The target is a cupin type-1 domain-containing protein from Bacillales.

Target sequence: MDIQVQSFFLKEDGQIPNNPTLPVIFYQNAFDGEDGGRSPEEIEAAFNSHGWTNSWTGGVYEELHYHSNTHEVLGVRRGTGTILAGGDSGQRLDVKPGDVVLLPAGTGHMKVESTDDFEVVGAYPDGADPNMMKRDPAKAAQAKNTISNVGIPERDRVFGEDEQSPMRHKWVK

Starting minibinder sequence: SIKALMRIIIRAQRAIIKFLTKIALEYDDDDIVQKAFQILNRPLNQLIKYLKKKLGYNPDDDPEF

Here is the predicted structure of the unmutated complex.
């Protein structure tokens, strides 16, 4: 199956800063295995080889949160689910095995619902340790400087250093 | 069996991470809590990966993981 890529910007909503300068990137079929996905080890190796490390396997947290200190990539290895990106006015992404979601720093996200076996691989540029932030207008305003200082990684976790990769093309300052 | 015990340990570790995540989110304005979360989260995830590798984890054989 071909990789299909969508991207969209999320404006701050007064409670969640989101990232108005870097879009969320949704890669469909980024890992094309026999079941529409790959083993967690293969997804993790792909992310790690592209400089996205401190990786883990598990679920997506079910309360709205964001990380102000790092970007995050999620690869769906098993099950299906719905991830809200942004906040109450955000985008709902229906994800399946082999899909990848690239979340810029500050992007609100949560798992809205999923199958019981839903599992993702997560990773961070340069192995950052993410913080945990919730809705709060004052904190969202304060987080803007931290978010703007999170660097743009050199490598797209799916396409590597390809200048035509979605991240390299769409994540420009 | 040893494999059953290791699966129980992995489930317990994931519950601990979920609890730490809840606490970190609740106290998102507390630098000590945030730092503690960042320090504890990484090695717990690394231990889960280690245990799954030692079990020879295969998702087709055990969909619970």
């Amino acid at each position: 199956m071909d990789i299909q890529v969508q991207s969209f910007f999320l404006k701050e909503d007064g409670q969640i800063p989101n990232n108005p300068t870097l879009p969320v990137i949704f890669y469909q079929n980024a890992f094309d295995g026999e079941d529409g996905g790959r083993s967690p080890e293969e997804i993790e190796a792909a992310f790690n080889s592209h400089g996205w490390t401190n990786s883990w396997t598990g679920g997506v947290y079910e309360e709205l949160h964001y990380h102000s200190n790092t970007h995050e990539v999620l690869g769906v290895r098993r099950g299906t689910g719905t991830i809200l990106a942004g906040g109450d006015s955000g985008q709902r992404l229906d994800v399946k095995p082999g899909d990848v979601v690239l979340l810029p720093a500050g992007t609100g996200h949560m798992k809205v619902e999923s199958t019981d076996d839903f599992e993702v691989v997560g990773a961070y540029p340069d192995g950052a340790d993410p913080n945990m932030m919730k809705r709060d207008p004052a904190k969202a305003a304060q987080a803007k400087n931290t978010i703007s200082n999170v660097g743009i990684p050199e490598r797209d976790r799916v396409f590597g250093e390809d200048e035509q990769s979605p991240m390299r093309h769409k994540w420009v300052k | 069996s040893i494999k059953a015990l290791m699966r129980i340990i992995i489930r317990a570790q994931r519950a601990i991470i979920k609890f730490l995540t809840k606490i970190a989110l609740e106290y998102d304005d507390d630098d000590i809590v945030q730092k503690a979360f960042q320090i504890l989260n990484r090695p717990l995830n690394q231990l889960i990966k280690y245990l799954k590798k030692k079990l020879g984890y295969n998702p087709d054989d055990d969909p619970e993981f």

All structures and effects described here are computed, not measured, with each variant judged at its predicted binding interface.

## Trial 1: Thr21

Swapping binder threonine 21 to methionine leaves predicted binding essentially unchanged. From the first helix, either side chain rests against target Tyr61 and Met132, so the longer methionine finds no new partner. The starting design remains the running best.

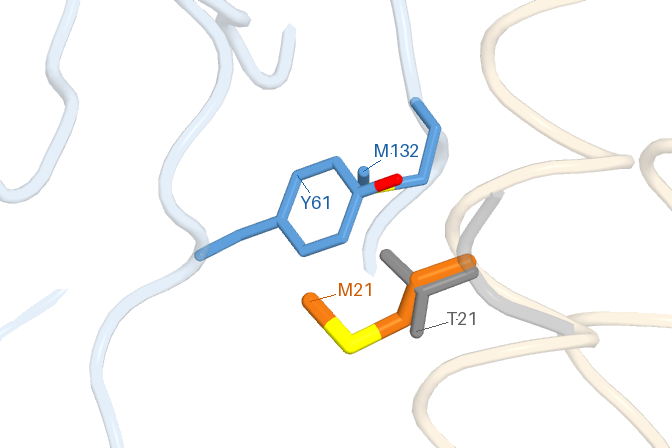
Threonine 21 to methionine, with the old side chain gray, the new one orange, and target Tyr61 and Met132 blue. These views use one predicted model apiece and draw its polar contacts as dashes; the discussion ignores those that don't recur across predictions.

## Trial 2: Gln34 and Lys52

Glutamine 34 to tyrosine together with lysine 52 to isoleucine is predicted to be strongly deleterious. In the binder's second helix, Gln34 hydrogen-bonds to the backbone of target Met132, and Lys52 pairs with target Glu119. The swaps remove the amide and the charge responsible, and the variant cannot be placed reliably on the target.

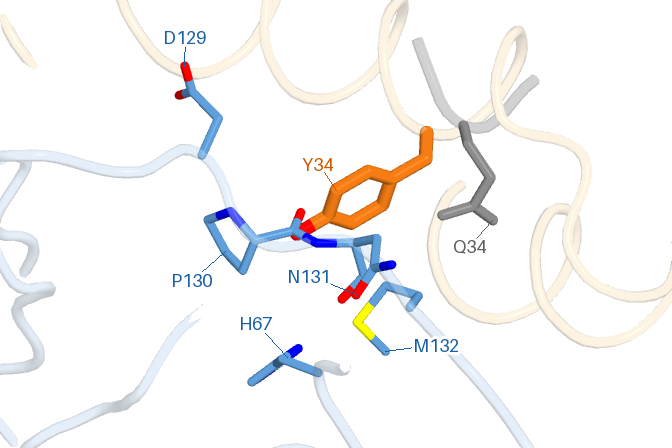
Glutamine 34 to tyrosine, overlaid on the earlier pose near target His67, Asp129 and Met132.

## Trial 3: Tyr27 and Lys49

With tyrosine 27 to glutamine and lysine 49 to tyrosine, predicted binding is greatly reduced. Binder Tyr27 only grazes target Lys134, whereas Lys49 forms a salt bridge with target Glu44 and a hydrogen bond to the Ser55 backbone. Losing that charge is a plausible cost, but the new pose is uncertain and either swap could be responsible.

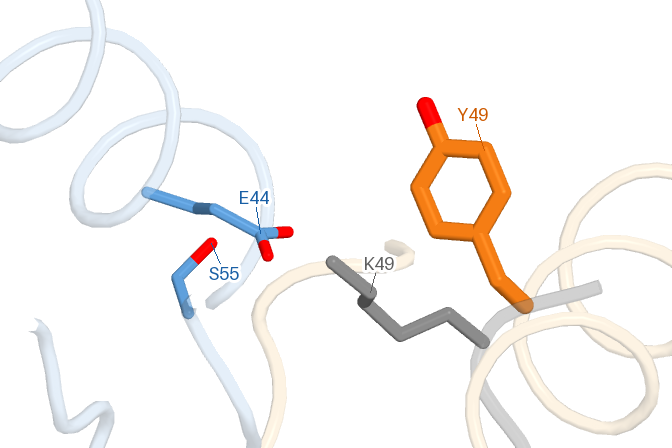
Lysine 49 to tyrosine, overlaid on the earlier pose beside target Glu44 and Ser55.

## Trial 4: Gln34

On its own, glutamine 34 to tyrosine is predicted to destabilize the complex severely. No dependable binding mode emerges, so this swap is sufficient to account for trial 2. The likely reason is that a rigid, bulky ring cannot reproduce the amide's hydrogen bond to the target's Met132 backbone.

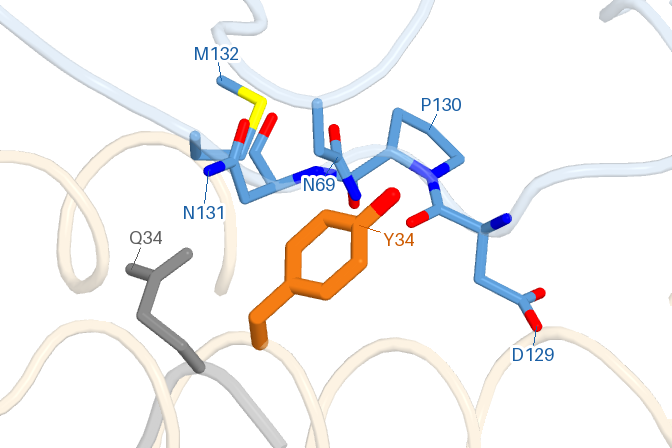
Glutamine 34 to tyrosine, superimposed on the earlier pose near target Asn69, Pro130 and Met132.

## Trial 5: Lys22

Lysine 22 to arginine is predicted to be neutral and is not kept. Both side chains carry a positive charge on the binder's first helix, and neither does more than brush target Tyr61.

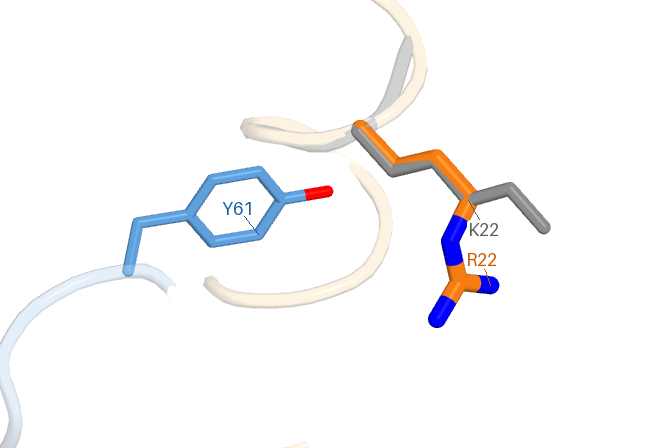
Lysine 22 to arginine beside target Tyr61.

## Trial 6: Gln38 and Asn45

For glutamine 38 to histidine with asparagine 45 to tyrosine, the predicted effect is strongly negative. Binder His38 hydrogen-bonds to the backbone of target Pro130 instead of Asp129, while Tyr45 still lies against target Trp56. On the other helix, binder Thr21 loses target Met132, and binder Leu25 loses target Glu63 and Met133. The larger rings may shift the whole binder, though their effects cannot be separated.

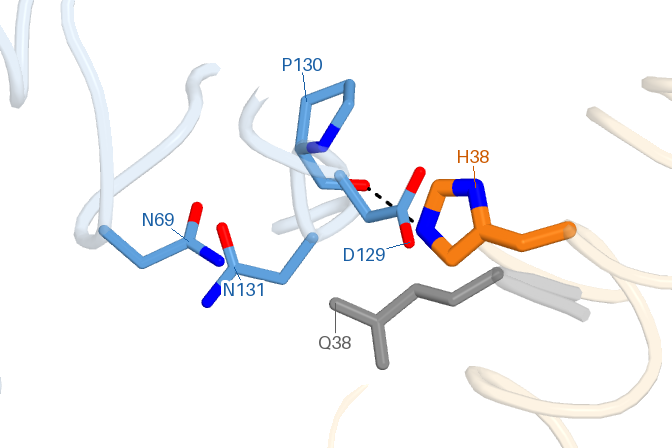
Glutamine 38 to histidine among target Asn69, Asp129, Pro130 and Asn131.

## Trial 7: Glu26 and Asp29

Glutamate 26 to phenylalanine plus aspartate 29 to proline is predicted to diminish binding sharply. In the running best, the Glu26 backbone hydrogen-bonds to target Lys134, and Asp29 leans on target Lys139. The variant has no trustworthy pose. Removing acids near these lysines may weaken attraction, and proline may distort the loop between the binder's helices.

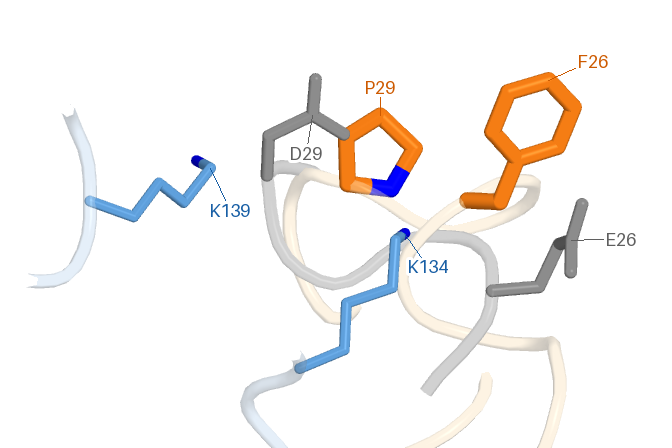
Glutamate 26 to phenylalanine and aspartate 29 to proline, overlaid on the earlier pose with target Lys134 and Lys139.

## Trial 8: Tyr27

Tyrosine 27 to leucine greatly reduces predicted binding. The binder's placement becomes uncertain, which the tyrosine's faint contact with target Lys134 does not explain. The ring may support the binder's own loop, an idea that also fits the glutamine variant in trial 3.

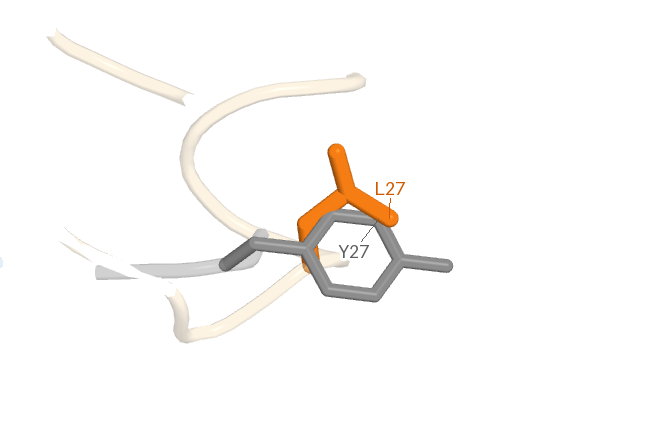
Tyrosine 27 to leucine, with no target residue near enough to be drawn.

## Trial 9: Thr21 and Leu55

Combining threonine 21 to methionine with leucine 55 to phenylalanine improves predicted binding, and both swaps enter the running best. Binder Met21 sits against target Tyr61 and Met132, while Phe55, on the second helix, has no persistent target partner. Elsewhere, binder Lys18 gains contact with target Tyr61, binder Gln38 meets target Pro130, and binder Lys52 moves its salt bridge from target Glu119 to Glu41. Since Met21 alone is neutral, Phe55 probably adjusts how the helices sit, by itself or together with the methionine.

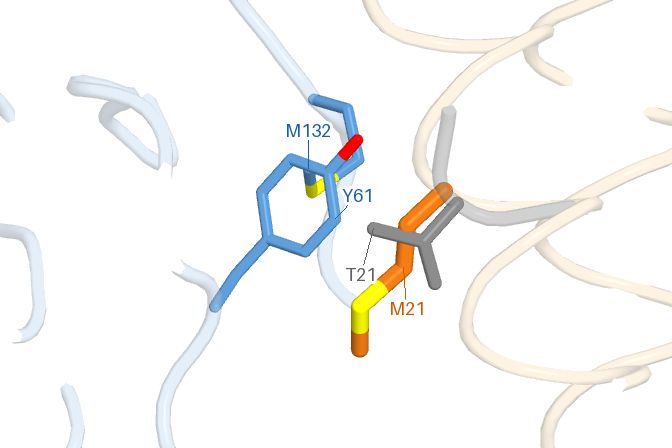
Threonine 21 to methionine beside target Tyr61 and Met132.

## Trial 10: Phe37

Phenylalanine 37 to tyrosine has no appreciable predicted effect, so the binder keeps phenylalanine. Either ring reaches from the second helix to cover target Met132, and the added hydroxyl appears to bring nothing.

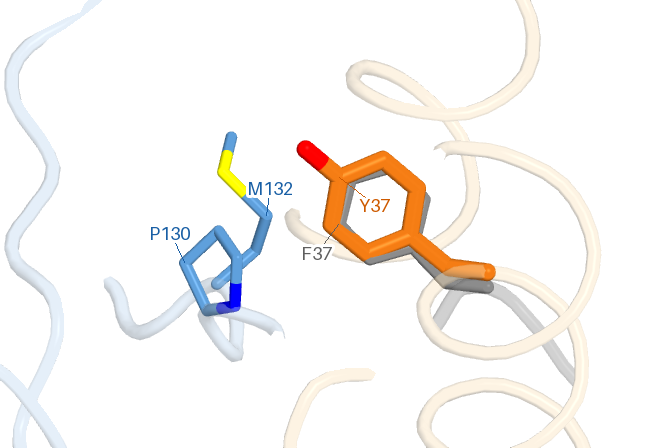
Phenylalanine 37 to tyrosine near target Pro130 and Met132.

## Trial 11: Asp28 and Asp60

Aspartate 28 to glutamate with aspartate 60 to asparagine is predicted to be deleterious. Binder Asp28 forms salt bridges with target Lys134 and Lys139. The longer glutamate gives these up and approaches the like charge of target Asp136. The binder's Glu26 backbone also loses its bond to Lys134, although binder Asp29 picks up the Lys139 bridge. In the binder's tail, Asn60 trades a salt bridge with target Arg77 for a hydrogen bond and touches target Ser39. The disturbed loop around position 28 looks like the greater cost.

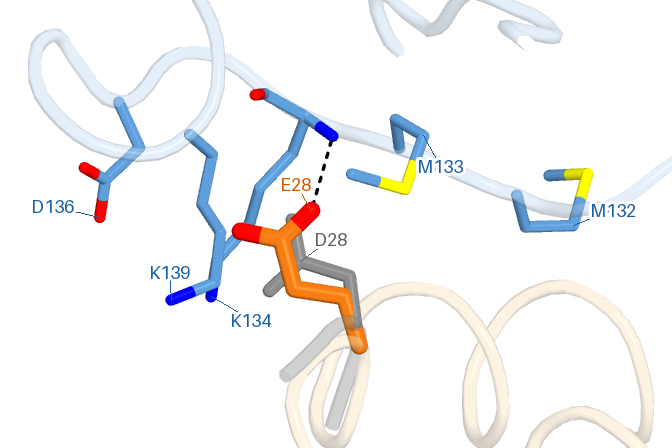
Aspartate 28 to glutamate among target Lys134, Asp136 and Lys139.

## Trial 12: Phe37

Swapping phenylalanine 37 to asparagine has a large negative predicted effect. The small polar side chain leaves target Met132 for Asp129. Binder Lys18 loses target Tyr61 and Glu62, and binder Leu25 loses target His65, with new backbone hydrogen bonds elsewhere failing to compensate. An aromatic ring against the methionine seems to help seat the entire binder.

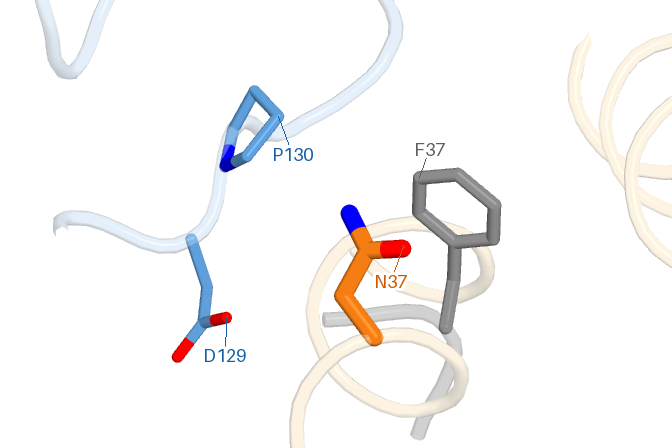
Phenylalanine 37 to asparagine near target Asp129 and Pro130, with the old binder laid onto the new pose.

## Trial 13: Asn45

Asparagine 45 to threonine is predicted to diminish binding. Binder Asn45 lies against target Trp56, whereas threonine merely skims target Ser55. The shorter, branched side chain apparently cannot reach the tryptophan.

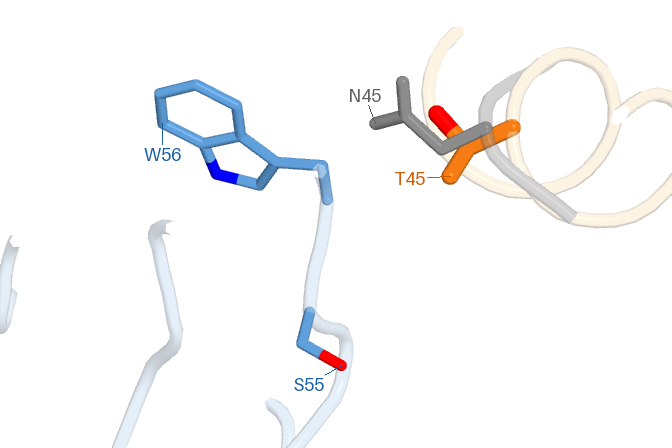
Asparagine 45 to threonine beside target Ser55 and Trp56.

## Trial 14: Arg14 and Phe37

Arginine 14 to serine and phenylalanine 37 to arginine are together predicted to destabilize the complex greatly. Serine cannot keep the binder's salt bridge to target Glu119, and arginine puts a charge where a nonpolar ring meets target Met132. Both are plausible liabilities, but the variant's geometry is too uncertain to interpret.

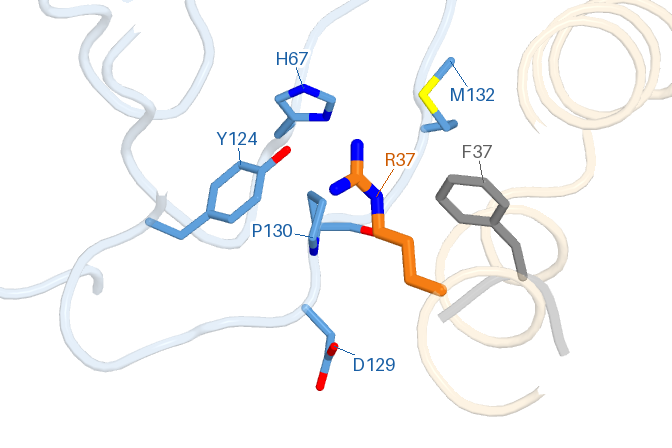
Phenylalanine 37 to arginine, overlaid on the earlier pose near target His67, Tyr124, Asp129 and Met132.

## Trial 15: Lys18 and Asp60

After lysine 18 to arginine and aspartate 60 to asparagine, predicted binding is about the same, and neither swap is kept. Binder Arg18 preserves the salt bridge to target Glu62 while letting go of Tyr61, suggesting that charge matters most here. Binder Asn60 again meets target Ser39 and Arg77, and its apparent tolerance points to position 28 as the problem in trial 11.

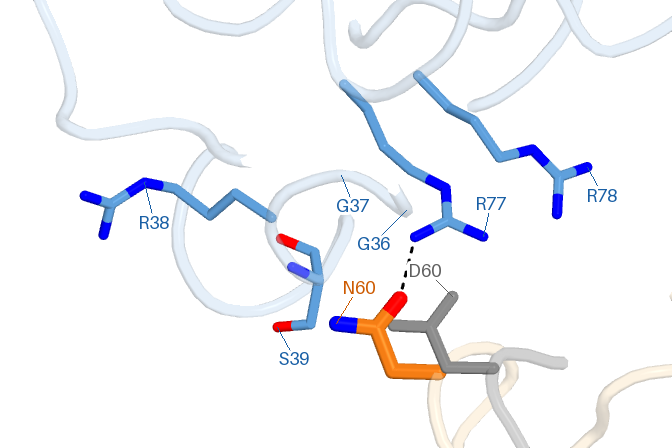
Aspartate 60 to asparagine near target Ser39, Arg77 and Arg78.

## Trial 16: Arg14 and Asp60

Pairing arginine 14 to tyrosine with aspartate 60 to asparagine is predicted to be highly deleterious. The variant finds no well-defined position on the target. Because Asn60 is tolerated in trial 15, the likelier cause is the loss of binder Arg14 and its salt bridge to target Glu119, a loss shared with trial 14.

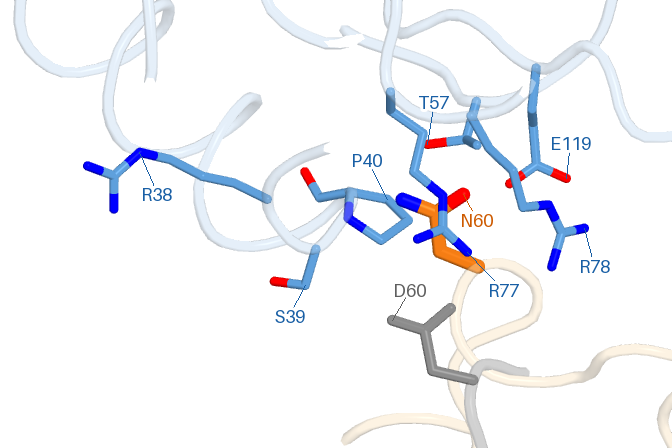
Aspartate 60 to asparagine, superimposed on the earlier pose with target Ser39, Arg77, Arg78 and Glu119.

## Trial 17: Ala24 and Asp28

With alanine 24 to leucine and aspartate 28 to asparagine, predicted binding falls steeply. Binder Leu24 still touches target Met132, but uncharged Asn28 hardly reaches target Lys134 and Lys139. Binder Lys18, Leu25 and Glu26 also lose their respective links to target Glu62, Met133 and Lys134. The result fits a need for aspartate at position 28, though the leucine's bulk may contribute.

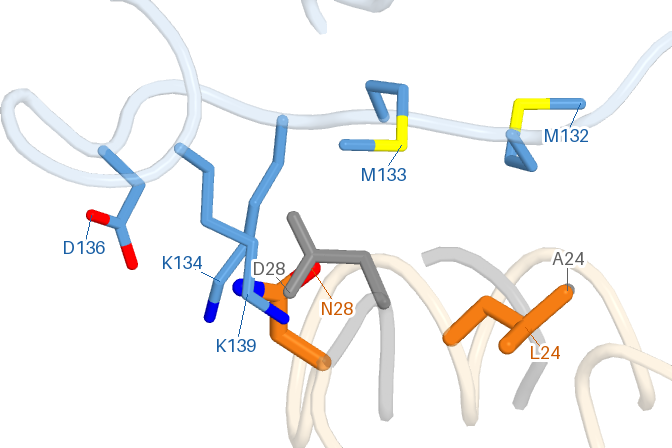
Alanine 24 to leucine and aspartate 28 to asparagine near target Met132, Lys134 and Lys139.

## Trial 18: Pro43

Proline 43 to glycine is predicted to boost binding and joins the running best. Neither residue makes lasting contact with the target, so the effect is probably indirect. Proline lacks the backbone amide hydrogen used in helical bonding, and removing it may relax the second helix. Binder Arg14 now touches target Gly58, and binder Lys22 gains a backbone hydrogen bond to target Tyr61, while binder Gln38 parts from target Pro130.

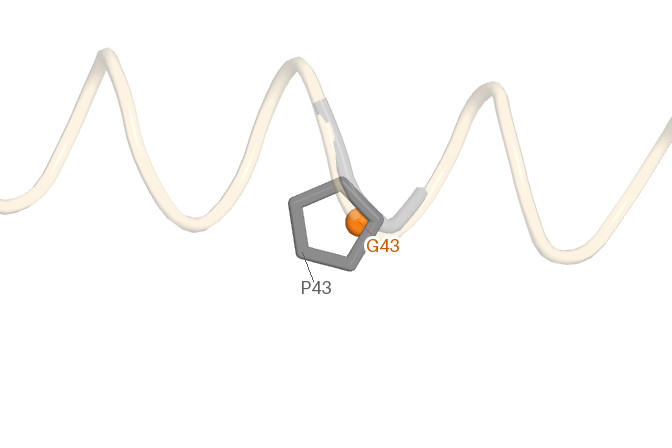
Proline 43 to glycine, with no target residue close enough to show.

## Trial 19: Met21 and Asp60

Methionine 21 to glutamine with aspartate 60 to asparagine is predicted to be neutral, so the running best stands. Binder Gln21, similar in length to methionine, keeps contact with target Tyr61 and Met132. Binder Asn60 again hydrogen-bonds to target Arg77, and new tail contacts with target Pro40 and Arg78 may offset the lost bond between binder Lys22 and target Tyr61.

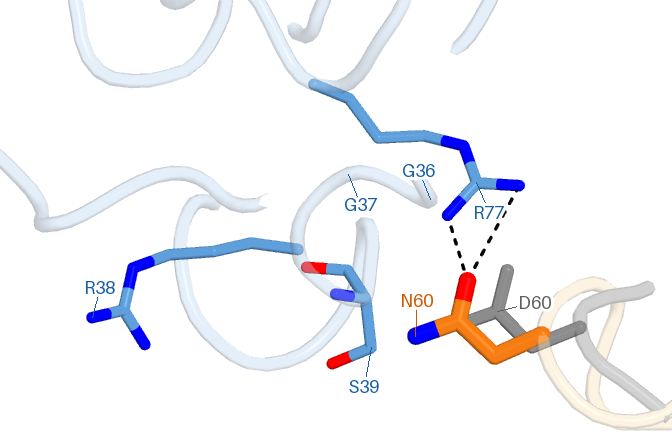
Aspartate 60 to asparagine beside target Arg38, Ser39 and Arg77.

## The resulting design

The best design overall comes from trial 18. It carries threonine 21 to methionine, proline 43 to glycine and leucine 55 to phenylalanine, and its predicted binding is greatly improved over the start, with a confidently modelled interface.

Final sequence: SIKALMRIIIRAQRAIIKFLMKIALEYDDDDIVQKAFQILNRGLNQLIKYLKKKFGYNPDDDPEF

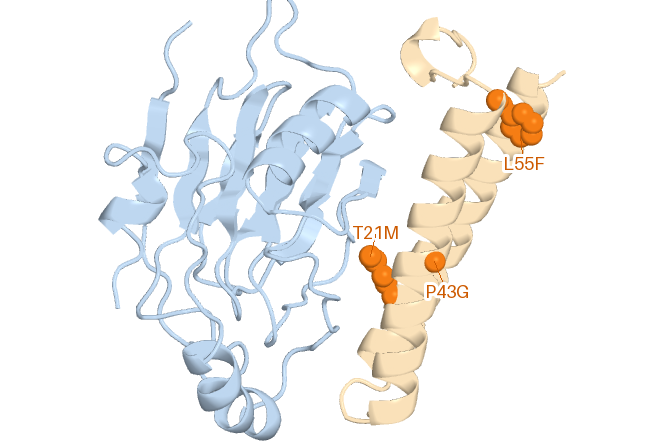
The whole final complex, with the target pale blue, the binder pale orange and the side chains that differ from the start as orange spheres.

## What the target wants

The predictions favor a binder that surrounds target Met132 with nonpolar surface, supplied here by Met21, Ala24, Leu25 and Phe37. Binder position 37 prefers an aromatic ring, either phenylalanine or tyrosine, while position 21 accepts threonine, methionine or glutamine. Alongside this patch, binder Gln34 and Gln38 offer amides to the target backbone, and binder Asn45 reaches target Trp56.

Complementary charges complete the modelled interface. Binder Arg14, Lys18, Arg42, Lys49 and Lys52 face target Glu119, Glu62, Asp129, Glu44 and Glu41, respectively, and the short acid of binder Asp28 suits target Lys134. Evidence for these charges comes only from contacts and paired swaps, and the charge of binder Asp60 appears dispensable.

The predictions disfavor tyrosine at binder position 34, a small polar residue at 37 and threonine at 45, as well as variants that replace Arg14, Tyr27 or Asp28. Away from the contact surface, they favor glycine over proline at 43 and, in the company of Met21, phenylalanine at 55, probably because these residues shape how the helices meet the target.